# Side-chain replacements in a minibinder for an Allobacillus DUF309 protein

The binder covers a largely helical surface of a DUF309 domain-containing protein from Allobacillus, where hydrophobic side chains lie among acidic and basic ones. It is a 90-residue minibinder that meets this surface with its first helix, the following loop and parts of later helices.

Target sequence, possibly one domain of the protein: MYPKQFLEYLYEFHYTRDYFECHEVLEDFWKNKTEMKRDSVWTGLIQLAVSLYHYRRGNMVGAKKLIDRCNEKLMEHPDELDCLGLSNRELLTLVSDLQYNIDANVPYKSVDLPIASEKLKEKLQHFAIQKNEHTEYAYQVTDERVIHRHLKEFRNDH

Starting binder: SRRREERKELMKELKYVLYKLIMFDEPDYSDEEYAEMYERAEELAERLAKSERFREFIEELEAEAASTSSEEERREIERYVRLFRRIQRQ

Modelled complex:
Amino acid sequence: MYPKQFLEYLYEFHYTRDYFECHEVLEDFWKNKTEMKRDSVWTGLIQLAVSLYHYRRGNMVGAKKLIDRCNEKLMEHPDELDCLGLSNRELLTLVSDLQYNIDANVPYKSVDLPIASEKLKEKLQHFAIQKNEHTEYAYQVTDERVIHRHLKEFRNDH
Amino acid sequence: SRRREERKELMKELKYVLYKLIMFDEPDYSDEEYAEMYERAEELAERLAKSERFREFIEELEAEAASTSSEEERREIERYVRLFRRIQRQ
Repeated sequence: MYPKQFLEYLYEFHYTRDYFECHEVLEDFWKNKTEMKRDSVWTGLIQLAVSLYHYRRGNMVGAKKLIDRCNEKLMEHPDELDCLGLSNRELLTLVSDLQYNIDANVPYKSVDLPIASEKLKEKLQHFAIQKNEHTEYAYQVTDERVIHRHLKEFRNDH
Repeated sequence: SRRREERKELMKELKYVLYKLIMFDEPDYSDEEYAEMYERAEELAERLAKSERFREFIEELEAEAASTSSEEERREIERYVRLFRRIQRQ
């Protein structure tokens, strides 16, 4: 039912906070498994991850640019967000709060995506258990390899 | 059929590179990395310049620019439409 790459995105988003990996996995899915539409729920979710990557690194200009783009995409696709098992209303509120906090130079804090589907929650927990690396949501990440994943020496092999 | 498959691959790559340039603002790309992506987009556009698929893609971009609510994305799409029309007419 749910694409594996969407589960991978949710896992990295919550269990590792590796936002660079979030965008890599979902961008590859968008390119290879969809019609690669510019205006889609997928591009909005990718932009959310890229925004948080910039935000945690203190690049507030990049963070704002991407969260505004994210808002525009997700607002156009509320039914698709619900079909993915996310709460469209709570997610749009989360994005609006991020827009405000970035504008106000509030320091980065991790956020959790509002998963409304109990089936999706169970699949995500099962996915995390099978990975057997991280079994709880991460709230602080200090690993410089994760924080600066864009640098060639820290990139994962794909 | 090999030439048709090659054109499909080139169009897919052009679409991908272009949308990365205008939508995702890859985290902290160096000036060199951006220049390489721009040069790749120009190269692909030049190789596709006479194809029906490239003409159709330009028309799709024009329609997207007309319908998008984002002023910033509209300006970026229009910038690339102008570039691609110039390449098409060479």

All structures here are computed, and each mutant's effect is inferred from the predicted interface rather than measured. Each mutant is built on, and compared with, the best design so far.

## Lysine 12 to phenylalanine, proline 27 to glutamine

For this pair, the model expects binding to fall sharply. Phe12, in the first helix, still touches target Lys31 and Met36 but cannot make lysine's hydrogen bond to Asn32. In the loop, Gln27 trades proline's contacts with target Val50 and Tyr53 for a hydrogen bond to Asn59. Either replacement could be responsible, and neither is kept.

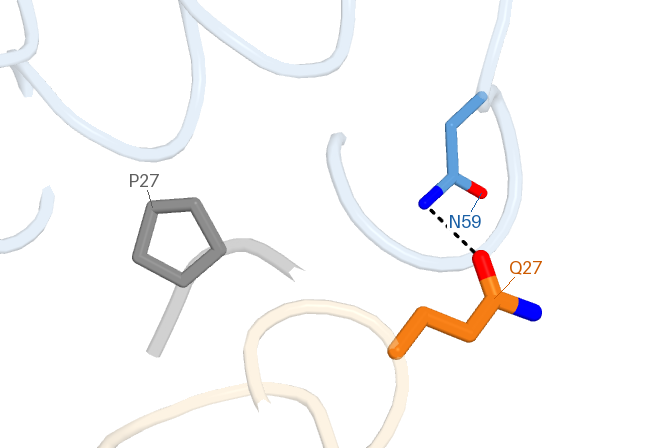
Proline 27 to glutamine near target Asn59, with the old binder laid onto the new pose, the old side chain gray, the new orange and target residues blue. Throughout, dashed lines are the polar contacts of just the one model drawn; the description keeps to bonds found in a majority of the models.

## Methionine 23 to leucine

The predicted effect on binding is favorable. Near the end of the first helix, Leu23 keeps methionine's contacts with target Trp30, Arg38 and Arg69, and adds Thr43 and a backbone hydrogen bond to Gln47. The branched, less flexible side chain probably fits this spot more snugly. This becomes the best design so far.

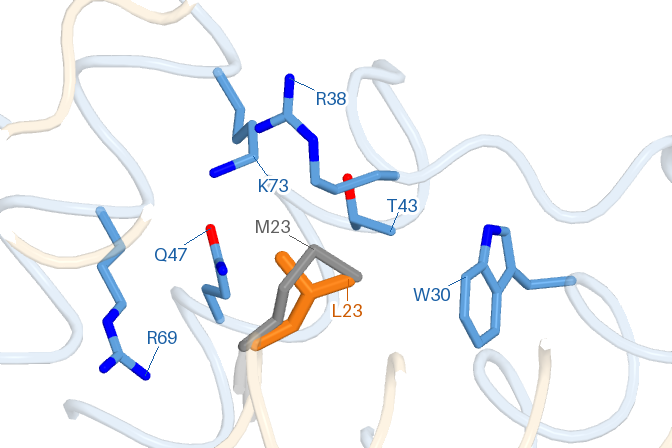
Methionine 23 to leucine among target Trp30, Arg38, Thr43, Gln47 and Arg69.

## Proline 27 to valine, glutamate 64 to aspartate

As I read the prediction, this pair makes little difference to binding. Val27 retains proline's current neighbors, target Phe20 and Tyr53, and adds Val50 and a backbone hydrogen bond to His54. Asp64, in the third helix, preserves the salt bridge to target Arg38. The extra contacts bring no clear benefit, and neither replacement is kept.

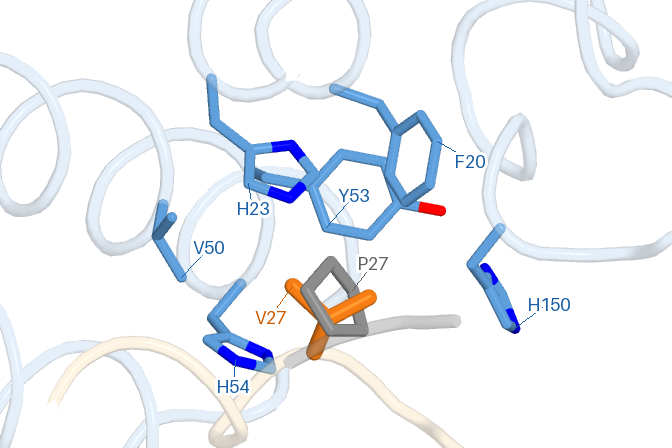
Proline 27 to valine near target Phe20, Val50, Tyr53 and His54.

## Glutamate 64 to aspartate

Incorporating this replacement alone should leave predicted affinity about the same. The shorter acid still pairs with target Arg38, suggesting that charge matters more than reach here. Glu64 stays.

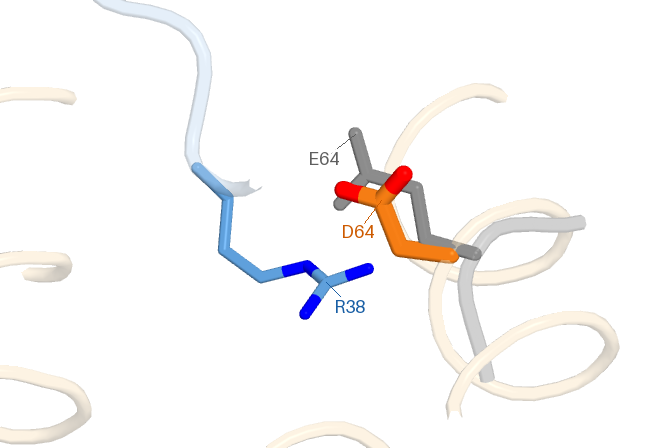
Glutamate 64 to aspartate beside target Arg38.

## Glutamate 64 to lysine

This replacement greatly weakens modelled binding. Lys64 finds a salt bridge to target Asp39 but puts a positive charge beside Arg38, and binder Leu23 loses touch with target Trp30. Since aspartate is tolerated, turning attraction into repulsion is the likely cause. The mutant is dropped.

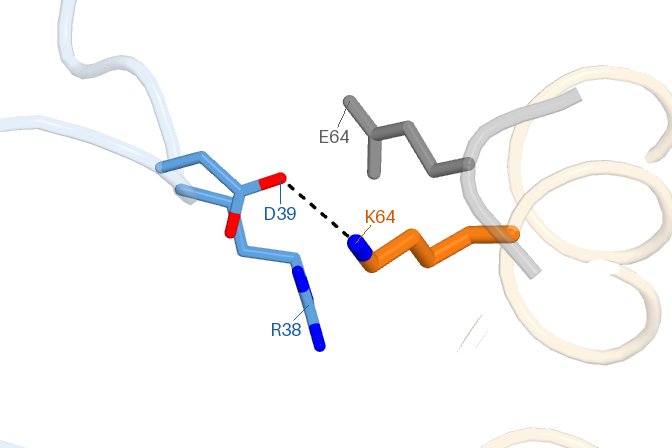
Glutamate 64 to lysine near target Arg38 and Asp39.

## Lysine 12 to isoleucine, lysine 20 to alanine

With these replacements, the complex is predicted to weaken greatly, and the model cannot place the binder reliably. Previously, Lys12 lay against target Lys31 and Met36, while Lys20, also in the first helix, formed a salt bridge with target Glu27. Losing these long, charged side chains may loosen the helix's hold, though their effects cannot be separated. Both lysines stay.

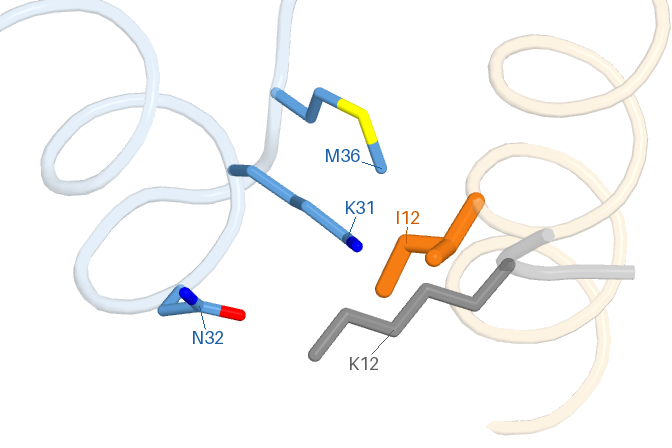
Lysine 12 to isoleucine, laid onto the earlier design's pose near target Lys31, Asn32 and Met36.

## Aspartate 25 to asparagine, glutamate 26 to glutamine

The model expects binding to hold. These loop residues give up hydrogen bonds to target His54 and His23, respectively, and now only graze the surface around Lys65, Leu66 and Arg69. Neutralizing position 26 also removes a negative charge near target Glu27, which may offset the losses. The mutant is not adopted.

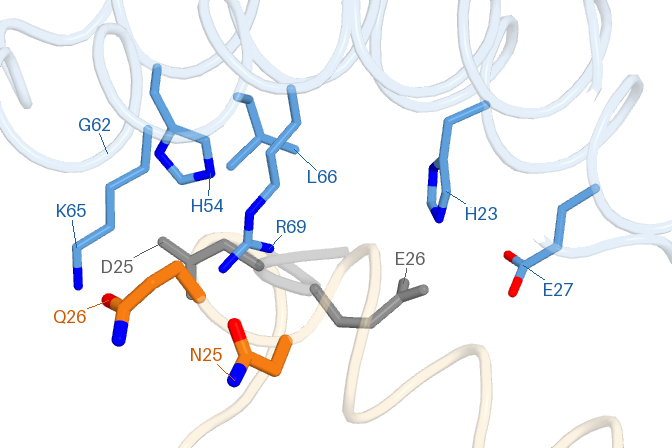
Aspartate 25 to asparagine and glutamate 26 to glutamine near target His23, Glu27, His54, Lys65, Leu66 and Arg69.

## Glutamate 64 to leucine, glutamate 72 to alanine

The computed effect is strongly unfavorable for binding. Leu64 touches target Arg38 but cannot balance its charge. In the fourth helix, Ala72 loses glutamate's salt bridges to target Lys65 and Arg69. Stripping acids from opposite this basic patch plausibly explains the loss, and both glutamates stay.

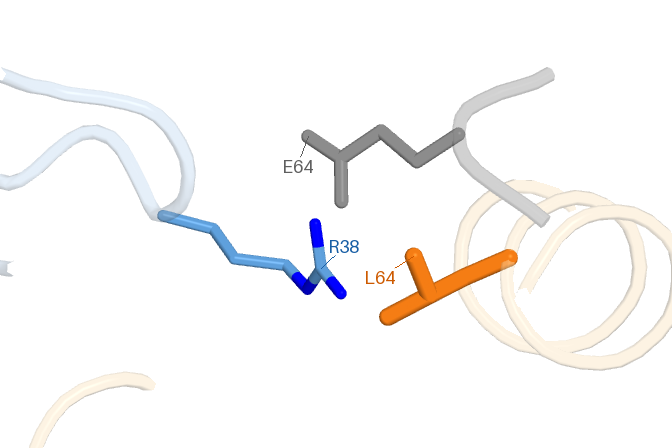
Glutamate 64 to leucine beside target Arg38.

## Tyrosine 16 to phenylalanine, proline 27 to valine

I read this pair as a predicted gain for binding. In the first helix, Phe16 keeps tyrosine's contacts with target Glu27, Trp30, Lys31 and Met36, so the hydroxyl seems dispensable. Val27 loses proline's contacts and settles on no partner. Valine's earlier neutral showing points toward Phe16, but no mutant isolates it, and the contacts do not explain the gain. Both replacements enter the best design so far.

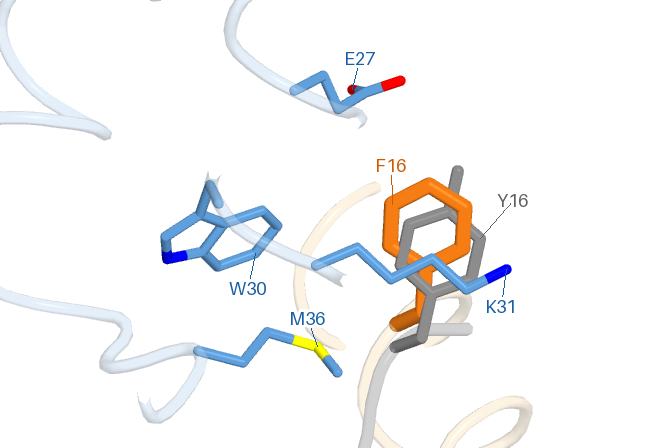
Tyrosine 16 to phenylalanine among target Glu27, Trp30, Lys31 and Met36.

## Serine 69 to tyrosine, serine 70 to tyrosine

Incorporating these replacements is expected to reduce affinity. Both loop tyrosines lie against target Glu72, which Ser70 previously hydrogen-bonded, and Tyr70 also reaches target Asp68 and Arg69. However, the binder's own Glu72 loses its salt bridge to target Arg69. The bulky rings may disturb this polar edge, and the serines stay.

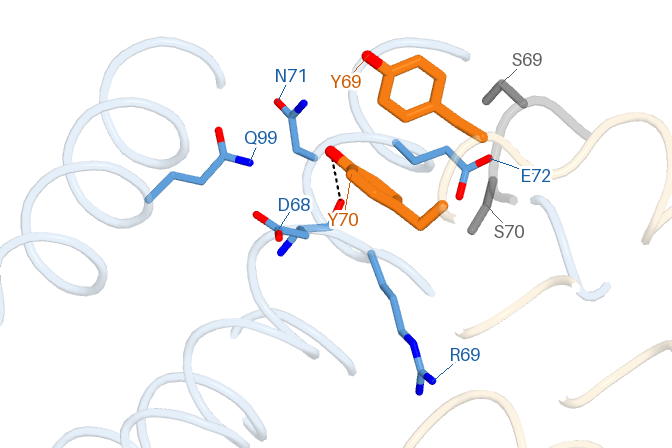
Serines 69 and 70 to tyrosine near target Asp68, Arg69 and Glu72.

## Phenylalanine 24 to aspartate, glutamate 73 to aspartate

This pair severely weakens predicted binding. At the end of the first helix, Phe24 rested against target Ile46 and Gln47, whereas Asp24 loses those contacts and brings a like charge near target Glu27. In the fourth helix, Asp73 exchanges salt bridges with target Arg38 and Lys73 for one with Arg69. Both changes could hurt, and neither is kept.

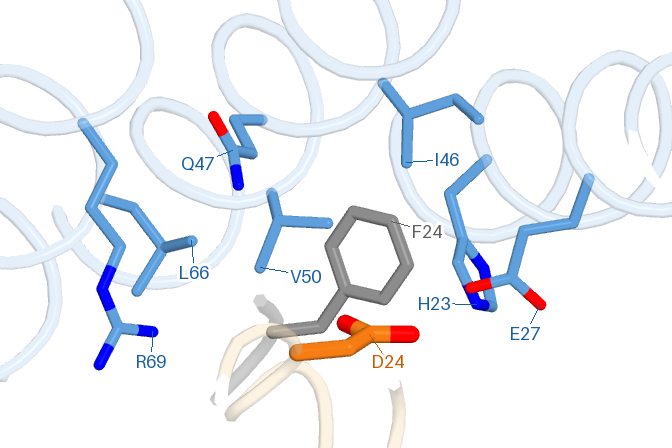
Phenylalanine 24 to aspartate near target Glu27, Ile46 and Gln47.

## Lysine 12 to arginine, glutamate 72 to asparagine

With this pair, the modelled complex holds about as well as before. Arg12 replaces lysine's contacts, including the hydrogen bond to target Asn32, with a hydrogen bond to the backbone of target Lys31. Asn72 loses its predecessor's salt bridges but hydrogen-bonds to target Arg69. Polar substitutes seem tolerable at these positions, though they are not adopted.

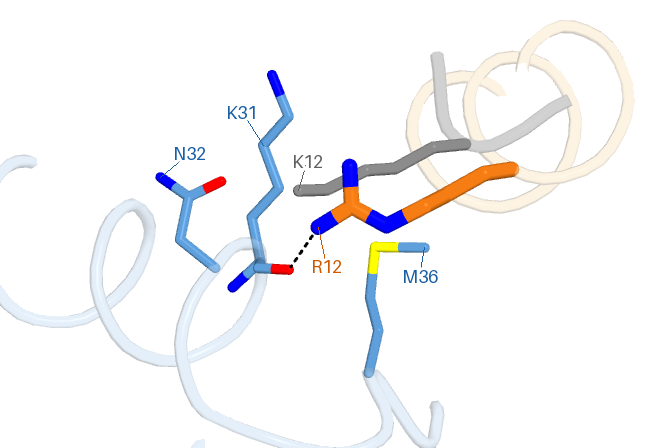
Lysine 12 to arginine near target Lys31, Asn32 and Met36.

## Phenylalanine 16 to proline, leucine 23 to glutamine

The model expects binding to drop steeply and finds no dependable arrangement for the complex. Both original side chains lay against target Trp30. Proline removes the aromatic ring and tends to break helices, while glutamine puts a polar group where leucine fitted. Either could unseat the first helix, and the mutant is discarded.

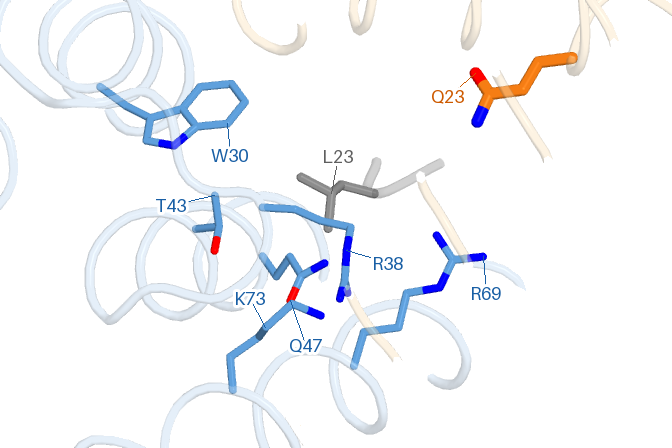
Leucine 23 to glutamine, laid onto the earlier design's pose near target Trp30, Arg38, Thr43 and Gln47.

## Phenylalanine 16 to tryptophan, glutamate 26 to tyrosine

The predicted effect is unfavorable. Binder Trp16 touches the same residues as phenylalanine, and Tyr26 gains hydrogen bonds to target His23 and Glu27 where glutamate had no stable partner. Yet binder Lys12 loses its hydrogen bond to target Asn32, and Lys20 leaves target Glu27. The added bulk may shift the helix, and neither replacement is kept.

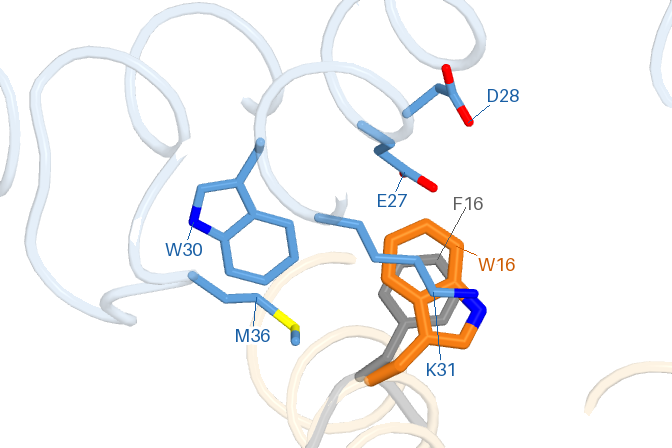
Phenylalanine 16 to tryptophan among target Glu27, Trp30, Lys31 and Met36.

## Lysine 20 to arginine, glutamate 26 to aspartate

As I see it, the prediction here is a gain for binding. Arg20 lies against target Glu27, as lysine did. Asp26 forms a new salt bridge to target Lys65, which binder Val27 now touches too. A better-seated loop is a plausible reason, although arginine may contribute. Both replacements join the best design so far.

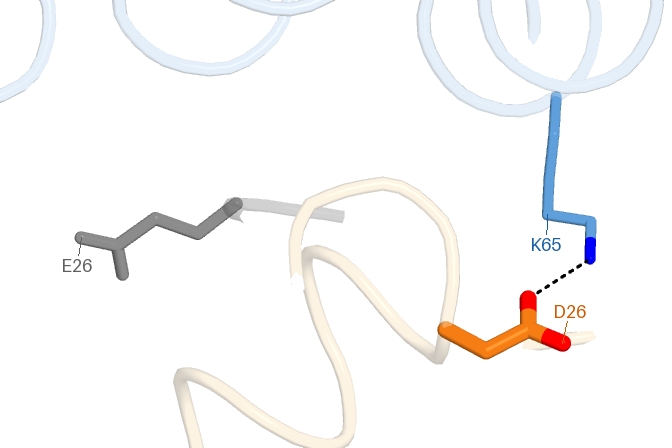
Glutamate 26 to aspartate beside target Lys65, with the old binder laid onto the new pose.

## Phenylalanine 24 to isoleucine, serine 70 to aspartate

Incorporating these is predicted to reduce affinity greatly. Ile24 keeps target Ile46 and Val50 and gains His23, but loses Gln47 and Leu66, while binder Asp26 parts from target Lys65. Asp70 swaps serine's hydrogen bond with target Glu72 for a salt bridge to Arg69. Isoleucine may fill the ring's space poorly, but it is not tested alone. The mutant is dropped.

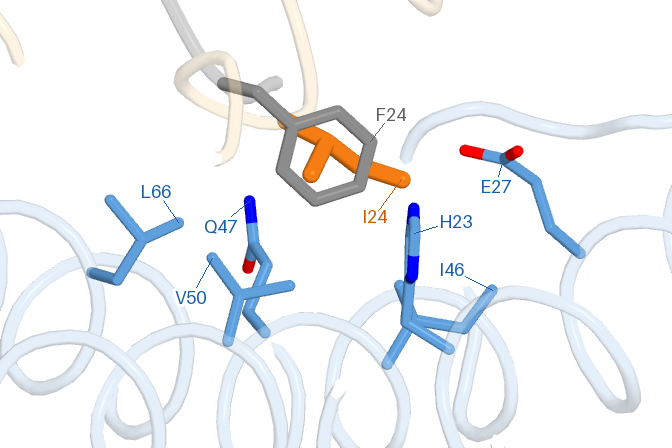
Phenylalanine 24 to isoleucine among target His23, Ile46, Gln47, Val50 and Leu66.

## Glutamate 9 to alanine, serine 70 to aspartate

This pair weakens computed binding. Position 9, in the first helix, has no lasting target contact before or after. Asp70 makes a backbone hydrogen bond to target Glu72 but sets a like charge beside it, which may be the cost. The loss is milder than when Asp70 accompanies Ile24, hinting that isoleucine does harm of its own. Neither replacement is kept.

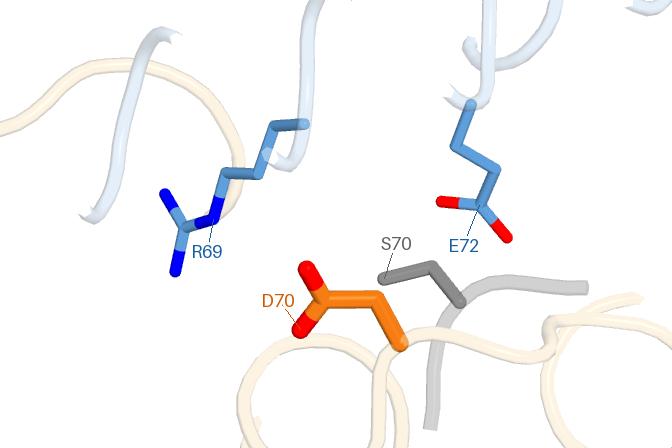
Serine 70 to aspartate near target Arg69 and Glu72.

## The resulting design

The best design overall carries tyrosine 16 to phenylalanine, lysine 20 to arginine, methionine 23 to leucine, glutamate 26 to aspartate and proline 27 to valine. It is predicted to bind far better than the starting design, with a confidently modelled interface.

Final binder: SRRREERKELMKELKFVLYRLILFDDVDYSDEEYAEMYERAEELAERLAKSERFREFIEELEAEAASTSSEEERREIERYVRLFRRIQRQ

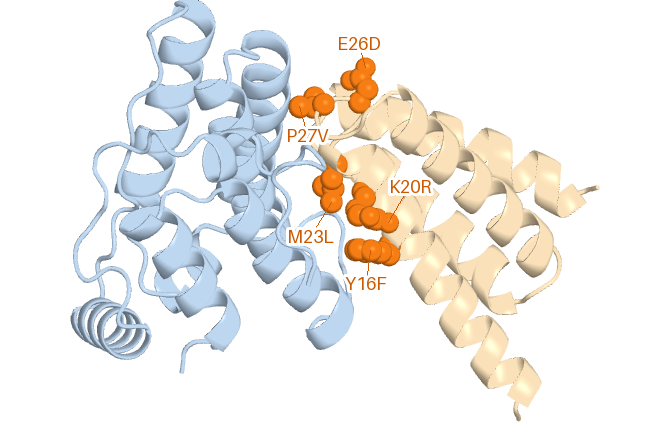
The final complex, with the target pale blue, the binder pale orange and side chains that differ from the start as orange spheres.

## What this target wants from a binder

The predictions favor a hydrophobic face on the binder's first helix: phenylalanine at 16 and leucine at 23 against target Trp30, and phenylalanine at 24 against target Ile46, Gln47, Val50 and Leu66. Long basic side chains suit binder positions 12 and 20, near target Lys31 and Glu27.

Around this face, they favor acids opposite the target's basic residues: aspartate at binder position 26 for Lys65, either acid at 64 for Arg38, and glutamate at 73 for Arg38 and Lys73. Binder position 72 appears to need an acid or another hydrogen-bonding partner for target Arg69.

The clearest thing to avoid is a positive charge at binder position 64. With less certainty, because the replacements come in pairs, the predictions also discourage hydrophobic residues at 12, proline or tryptophan at 16, polar residues at 23, loss of the ring at 24, and bulk or negative charge at 70.